Q: The target is the Ras-associating domain of mouse growth factor receptor-bound protein 14, and the binder is a 78-residue minibinder.

Target sequence: KKQVIKVYSEDETSRALEVPSDITARDVCQLLILKNHYVDDNSWTLFEHLSHIGLERTVEDHELPTEVLSHWGVEEDNKLYLRKNYA

Starting design: QVARLDIVPMKDPEKDAEFARVKDLAKKEPPSAEDRRAGIILLKRFLRNVLGVEKEISDADAERLLKHIGFLLRRRAQ

Here is the predicted structure of the unmutated complex.
């Protein structure tokens, strides 16, 4: 089953992706690296930005972004960001 | 202003000690019911007092974030 997810870049532009419901965060990163013509490396990471509490966290490679989104309330302005994680 | 949740030690020893208590509870897998409740309370306090999160945090969000901290701690051990 497929789902649409929206992923933002640091400049606040976004891409809507139609993806399998069981896609991993790592695979989403790889799709976006390809679509954006970025240099592929393992530092590209999804971040969950919880606007309603002012907090963000890394979405780990094994997590399902579709499952992450499922926890979001309708009126919560939460976002997924693709960023480099230099650690 | 967005605070990033991670497991990096904090420079301020008092804040780092408060974070250490949260980490100790996050390491418990599975937690007892008492430890689960204590972890939720301590994480909310940490987020409010140390990270400056001003908005109300639900128990569900706190528990999901506590589990994430636990995951990061276990990954570090590998």

How does the starting design sit on the target?

A: All structures and outcomes here are predicted rather than measured, and real binding may differ. The binder's strand pairs with a target strand, through backbone hydrogen bonds from A3 and L5 to the target's G54 to E56 stretch. Nearby, binder V2, L47, I57 and L65 gather around the hydrophobic target residues I53 and L55. The binder's third helix crosses a more polar surface, where R64 and R75 form salt bridges with target E48 and E60, respectively. This design is the first parent sequence, and any variant that improves on the parent replaces it.

Q: What does K55Q do in the binder?

A: It is expected to reduce affinity greatly. In its loop, the lysine hydrogen-bonds to the backbone of target S51 and rests against H52 and I53. With glutamine, the binder cannot be placed reliably, so its new contacts are uncertain.

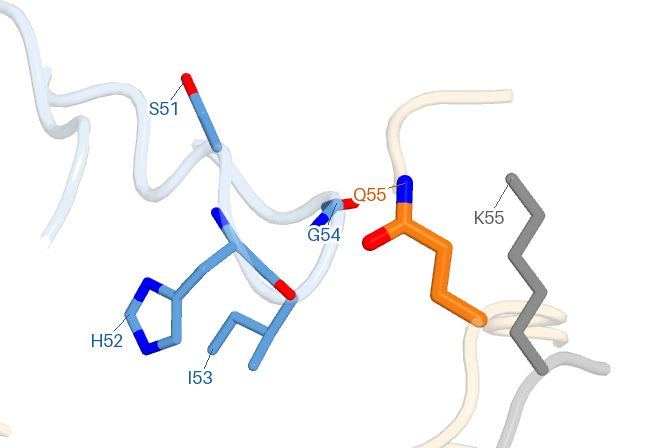
K55Q near target S51, H52, I53 and G54 (blue), with the old side chain in gray, the new one in orange and the old binder overlaid on the new pose. Throughout, dashed lines are the polar contacts of just the one model drawn; some don't hold up in repeat predictions, and the text doesn't count them.

Q: What about V8G together with E63D?

A: This variant is a slightly better predicted binder and becomes the parent sequence. Neither loop position 8 nor position 63 in the third helix holds a steady target contact, before or after. The pose shifts, however: binder R4 and D6 gain hydrogen bonds to target T58, while binder R64 loses its salt bridge to target E48 and escapes the like charge of target R57. Glycine may let the loop settle differently, but the two changes cannot be separated.

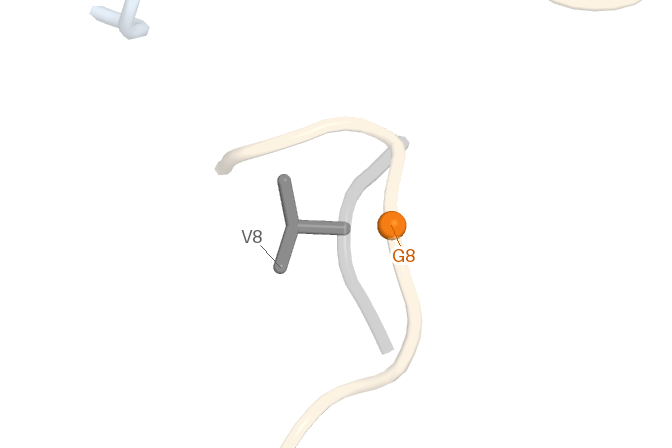
V8G, with the old binder overlaid on the new pose and no target residue close enough to draw.

Q: How does I57W fare?

A: It makes a poorer predicted binder. The loop isoleucine touches target I53, and tryptophan reaches L55 as well. Meanwhile, binder L5 and L47 lose their packing against target L55, so the large ring may be displacing useful neighbors.

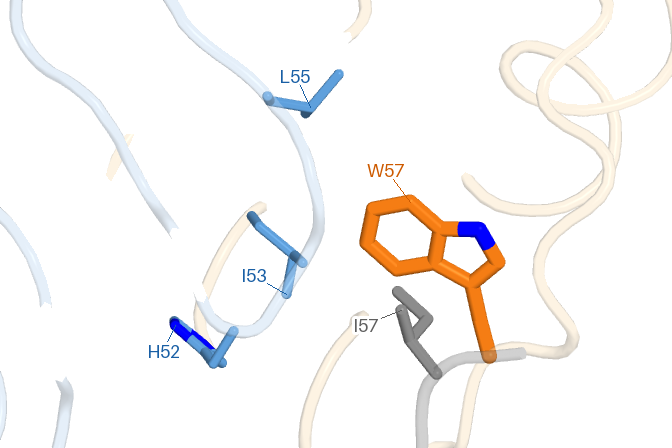
I57W beside target H52, I53 and L55.

Q: And L65W, in the third helix?

A: Predicted affinity falls. Leucine contacts target I53, whereas tryptophan spreads over L50, I53 and L55, and binder R4 loses its hydrogen bond to target T58. The ring suits the patch's hydrophobic character but may be too bulky to preserve the fit.

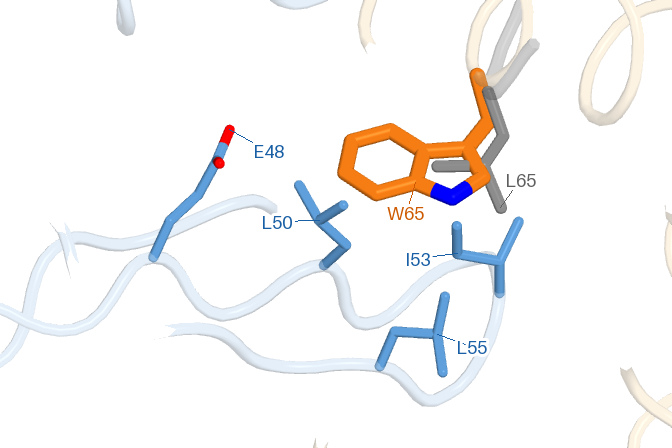
L65W with target E48, L50, I53 and L55.

Q: What happens with G70A?

A: Expected affinity stays about the same, so the parent sequence is kept. Neither residue at this third-helix position engages the target. Alanine generally favors helices, and binder H68 and F71 gain contacts with target H71 and V68, respectively, but no net benefit follows.

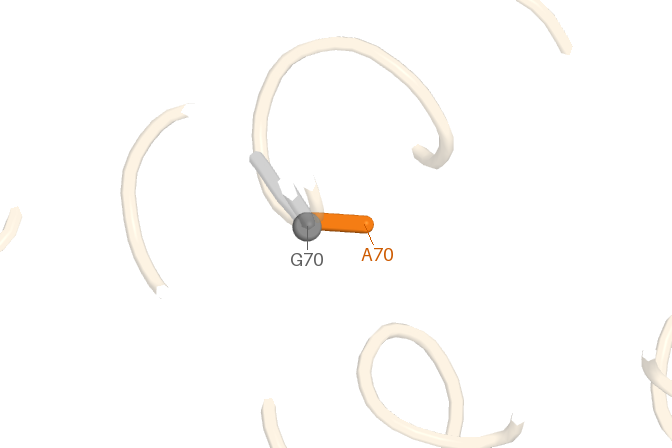
G70A, with no target residue near enough to show.

Q: What is the effect of K55L?

A: It is expected to reduce affinity. Leucine lies against target I53 but gives up the lysine's hydrogen bond to the backbone of target S51. Since polar glutamine also fares badly, the loop seems to benefit from lysine's particular reach or charged tip.

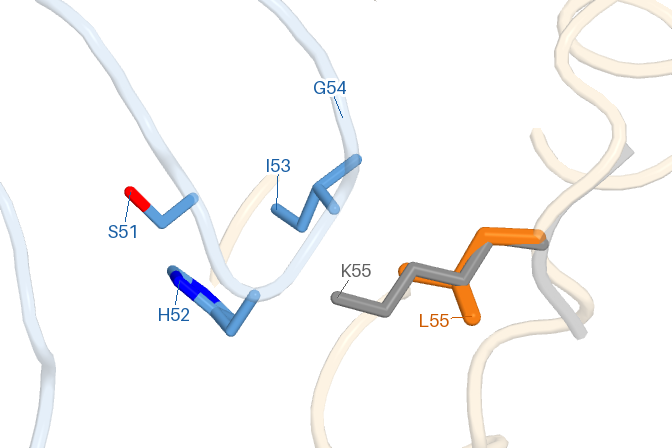
K55L next to target S51, H52, I53 and G54.

Q: How about A17R with A38L?

A: The pair leaves predicted affinity essentially unchanged and is not kept. These positions, in the first and second helices, make no lasting contact with the target as either the old or the new residues.

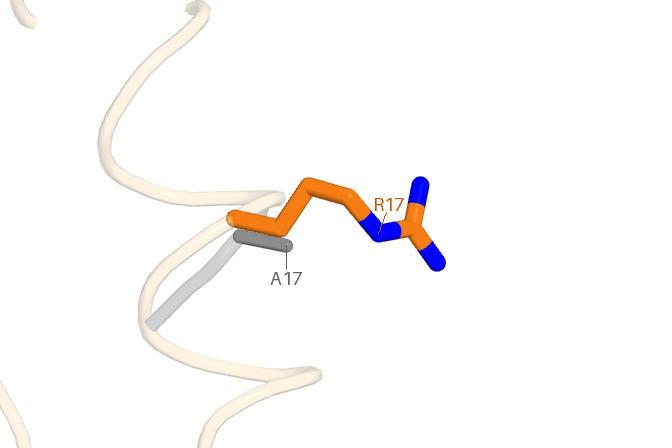
A17R, with no target residue within drawing range.

Q: What does R76K do?

A: The variant is a much poorer predicted binder. Both residues, near the end of the third helix, form a salt bridge with target E60, so that contact alone does not explain the drop. Farther away, binder D6 loses its hydrogen bonds to target T58, and binder R4 comes off target F47. Keeping the charge does not guarantee keeping the interface.

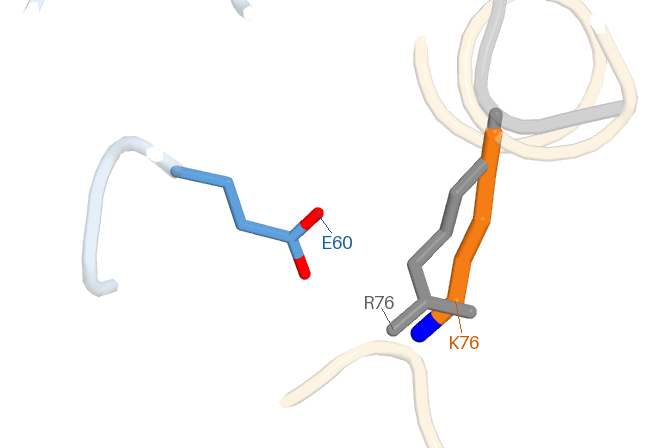
R76K and target E60.

Q: Where does L65V leave things?

A: Predicted affinity is about level, and leucine stays. Valine maintains the contact with target I53, which suggests that a smaller aliphatic side chain is adequate here.

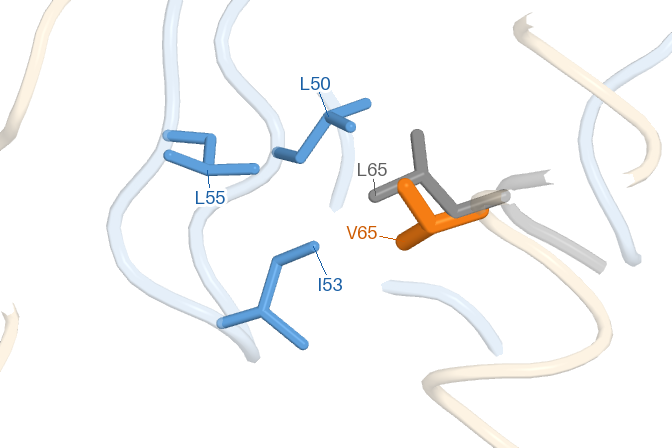
L65V facing target L50, I53 and L55.

Q: And V2P, just before the binder's strand?

A: No appreciable change in affinity is expected, so valine remains. Proline covers the same target residues, H49, G54, L55 and E56, apparently serving as a similarly compact nonpolar surface.

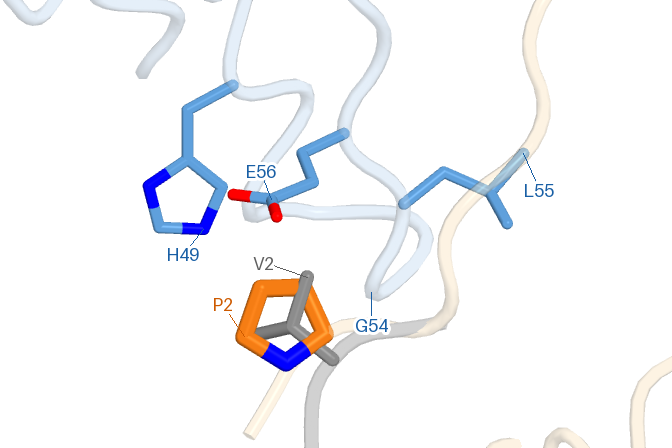
V2P alongside target H49, G54, L55 and E56.

Q: What comes of A60E?

A: It is expected to enhance affinity slightly and is carried forward. Neither alanine nor glutamate at this third-helix position has a steady target partner, so the contacts leave the gain unexplained.

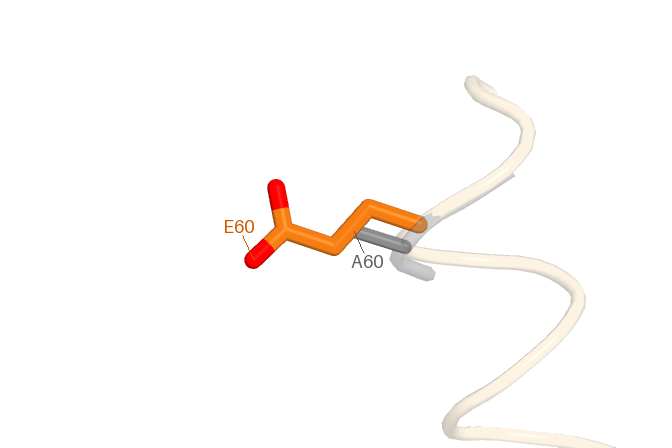
A60E, with no target residue close enough to appear.

Q: What about I41A, in the second helix?

A: This is a better predicted binder and the new parent sequence. Neither residue contacts the target consistently. Elsewhere, binder R4 gains packing against target E56, binder D61 now hydrogen-bonds to target H52, and binder R64 exchanges a salt bridge with target E76 for contact with W72. A smaller side chain may let the helices settle differently, acting on the interface indirectly.

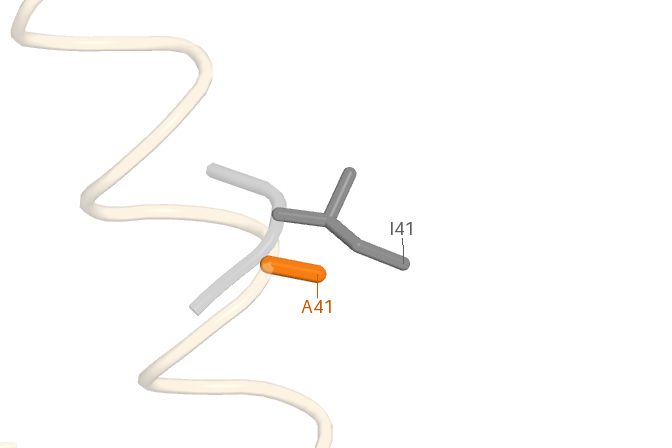
I41A, with no target residue near enough to draw.

Q: How does L5Q compare?

A: It is roughly neutral for predicted affinity and is not adopted. Glutamine loses the leucine's contact with target L55 but retains backbone pairing with target E56. At this strand position, the backbone appears to matter more than the side chain.

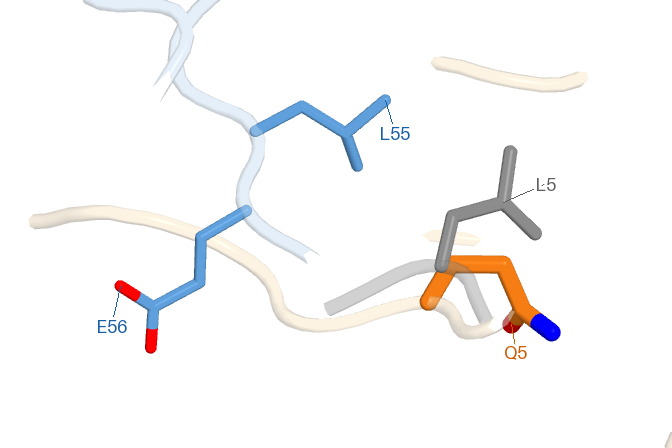
L5Q beside target L55 and E56.

Q: What happens when L65F and R76Y come together?

A: They are expected to reduce affinity slightly. Phenylalanine keeps the leucine's contacts with target I53 and L55 but trades W72 for L50. Tyrosine gives up the arginine's salt bridge to target E60, instead lying against target H62 and E63 and hydrogen-bonding to E67 and the L64 backbone. Neither change can be assigned the loss on its own.

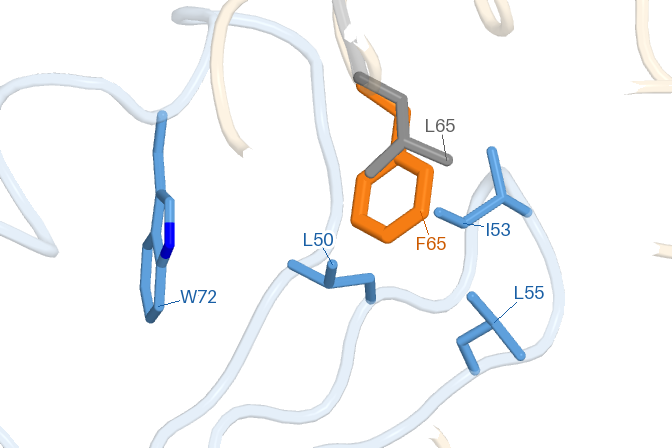
L65F among target L50, I53, L55 and W72.

Q: And R76L?

A: A large reduction in affinity is predicted. Leucine still touches target E60 and adds H62 and E63, but it cannot form the salt bridge. A nonpolar side chain probably suits this acidic patch poorly. Given the lysine result, arginine's reach and hydrogen bonding may matter beyond its charge, and tyrosine may partly replace them.

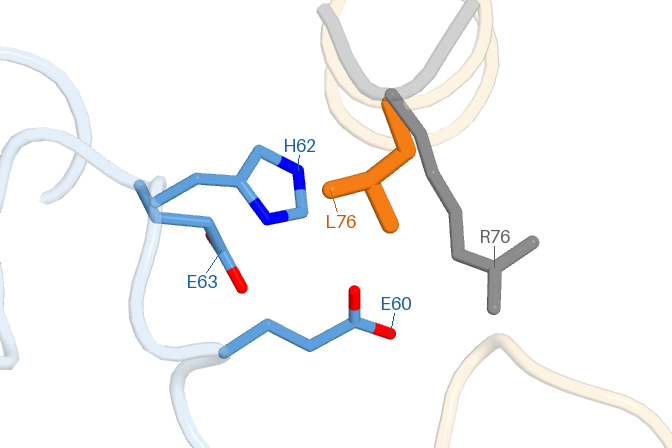
R76L near target E60, H62 and E63.

Q: What does K67H do in the third helix?

A: It gives a poorer predicted binder. Both residues only graze target H71, so local contacts explain little. The loss may instead reflect the hydrogen bonds that disappear between binder R4 and target T58, and between binder D61 and target H52.

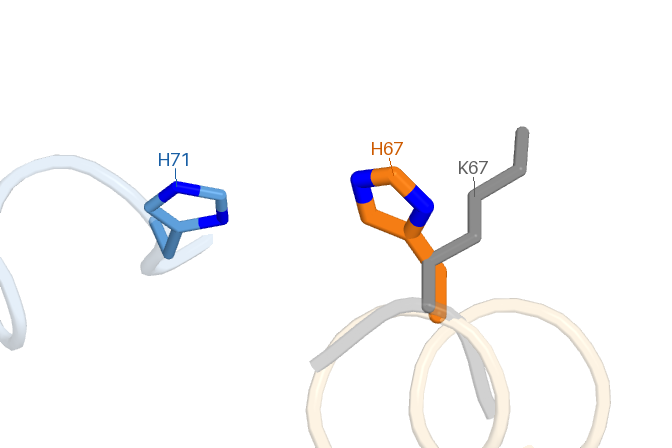
K67H and target H71.

Q: How about H68R, next door?

A: This change is expected to reduce affinity. Histidine hydrogen-bonds to target E48 and H71 while nestling against V68, H71 and W72. Arginine forms a salt bridge with target E48, but its packing shrinks to H71 and its charge comes close to target R57. The compact ring seems better suited to this mixed polar and aromatic site.

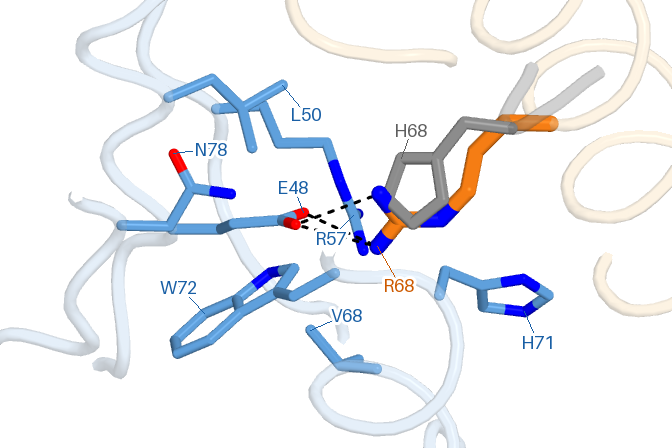
H68R with target E48, R57, V68, H71 and W72 among the surrounding residues.

Q: What is the result of V2I?

A: It is expected to enhance affinity and enters the parent sequence. In the current parent, valine touches only target L55 and E56, whereas isoleucine also reaches H49 and G54. Earlier, valine and proline touch that same set and fare alike, so the advantage may lie in how fully isoleucine fills the site.

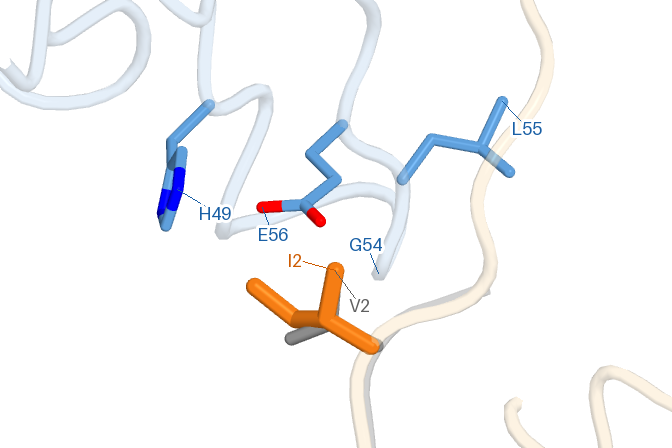
V2I against target H49, G54, L55 and E56.

Q: And A3E, in the strand?

A: The variant is a poorer predicted binder, so alanine stays. Backbone pairing with target G54 and E56 survives, but binder R4 and K55 lose hydrogen bonds to target T58 and the H52 backbone, respectively. A larger, charged side chain may sit awkwardly beside the nonpolar target L55.

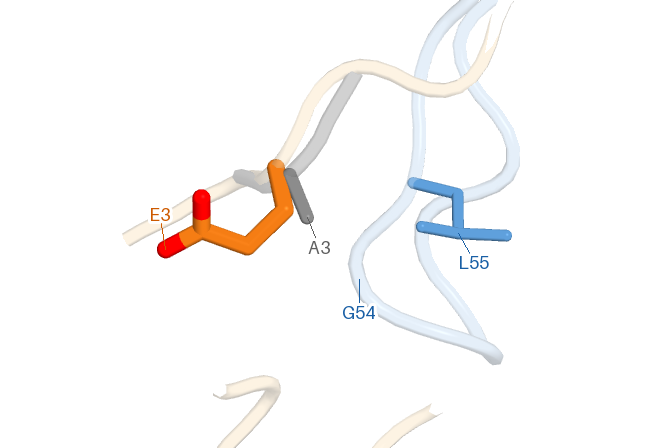
A3E next to target G54 and L55.

Q: Which design comes out best overall?

A: The one carrying V2I, V8G, I41A, A60E and E63D. It is a far better predicted binder than the starting design, and its interface is modelled with confidence.

Final design: QIARLDIGPMKDPEKDAEFARVKDLAKKEPPSAEDRRAGIALLKRFLRNVLGVEKEISDEDADRLLKHIGFLLRRRAQ

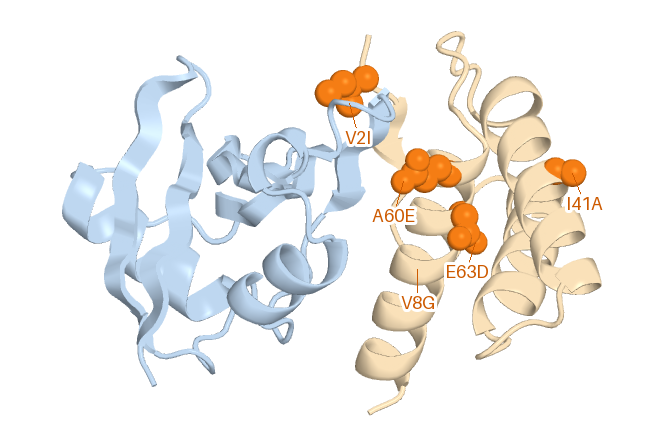
The whole final complex, with the target in pale blue, the binder in pale orange and the side chains that differ from the start as orange spheres.

Q: So what does this target want from a binder?

A: The predictions favor a strand whose backbone pairs with target G54 and E56 through binder positions 3 and 5, with R4 and D6 hydrogen-bonding to target T58. Around target I53 and L55, they favor aliphatic side chains: isoleucine at binder positions 2 and 57, and leucine or valine at 65. The polar contacts are more particular, with lysine at 55 for the backbone of target S51 and H52, histidine at 68 for target E48, H71 and W72, and arginine at 76 for target E60. Away from the interface, alanine at binder position 41 helps, as does glutamate at 60 to a slight degree.

The predictions argue against tryptophan at binder positions 57 and 65, glutamate at 3 and histidine at 67. They also discourage replacing binder K55, H68 or R76, even when the substitute keeps or adds a salt bridge.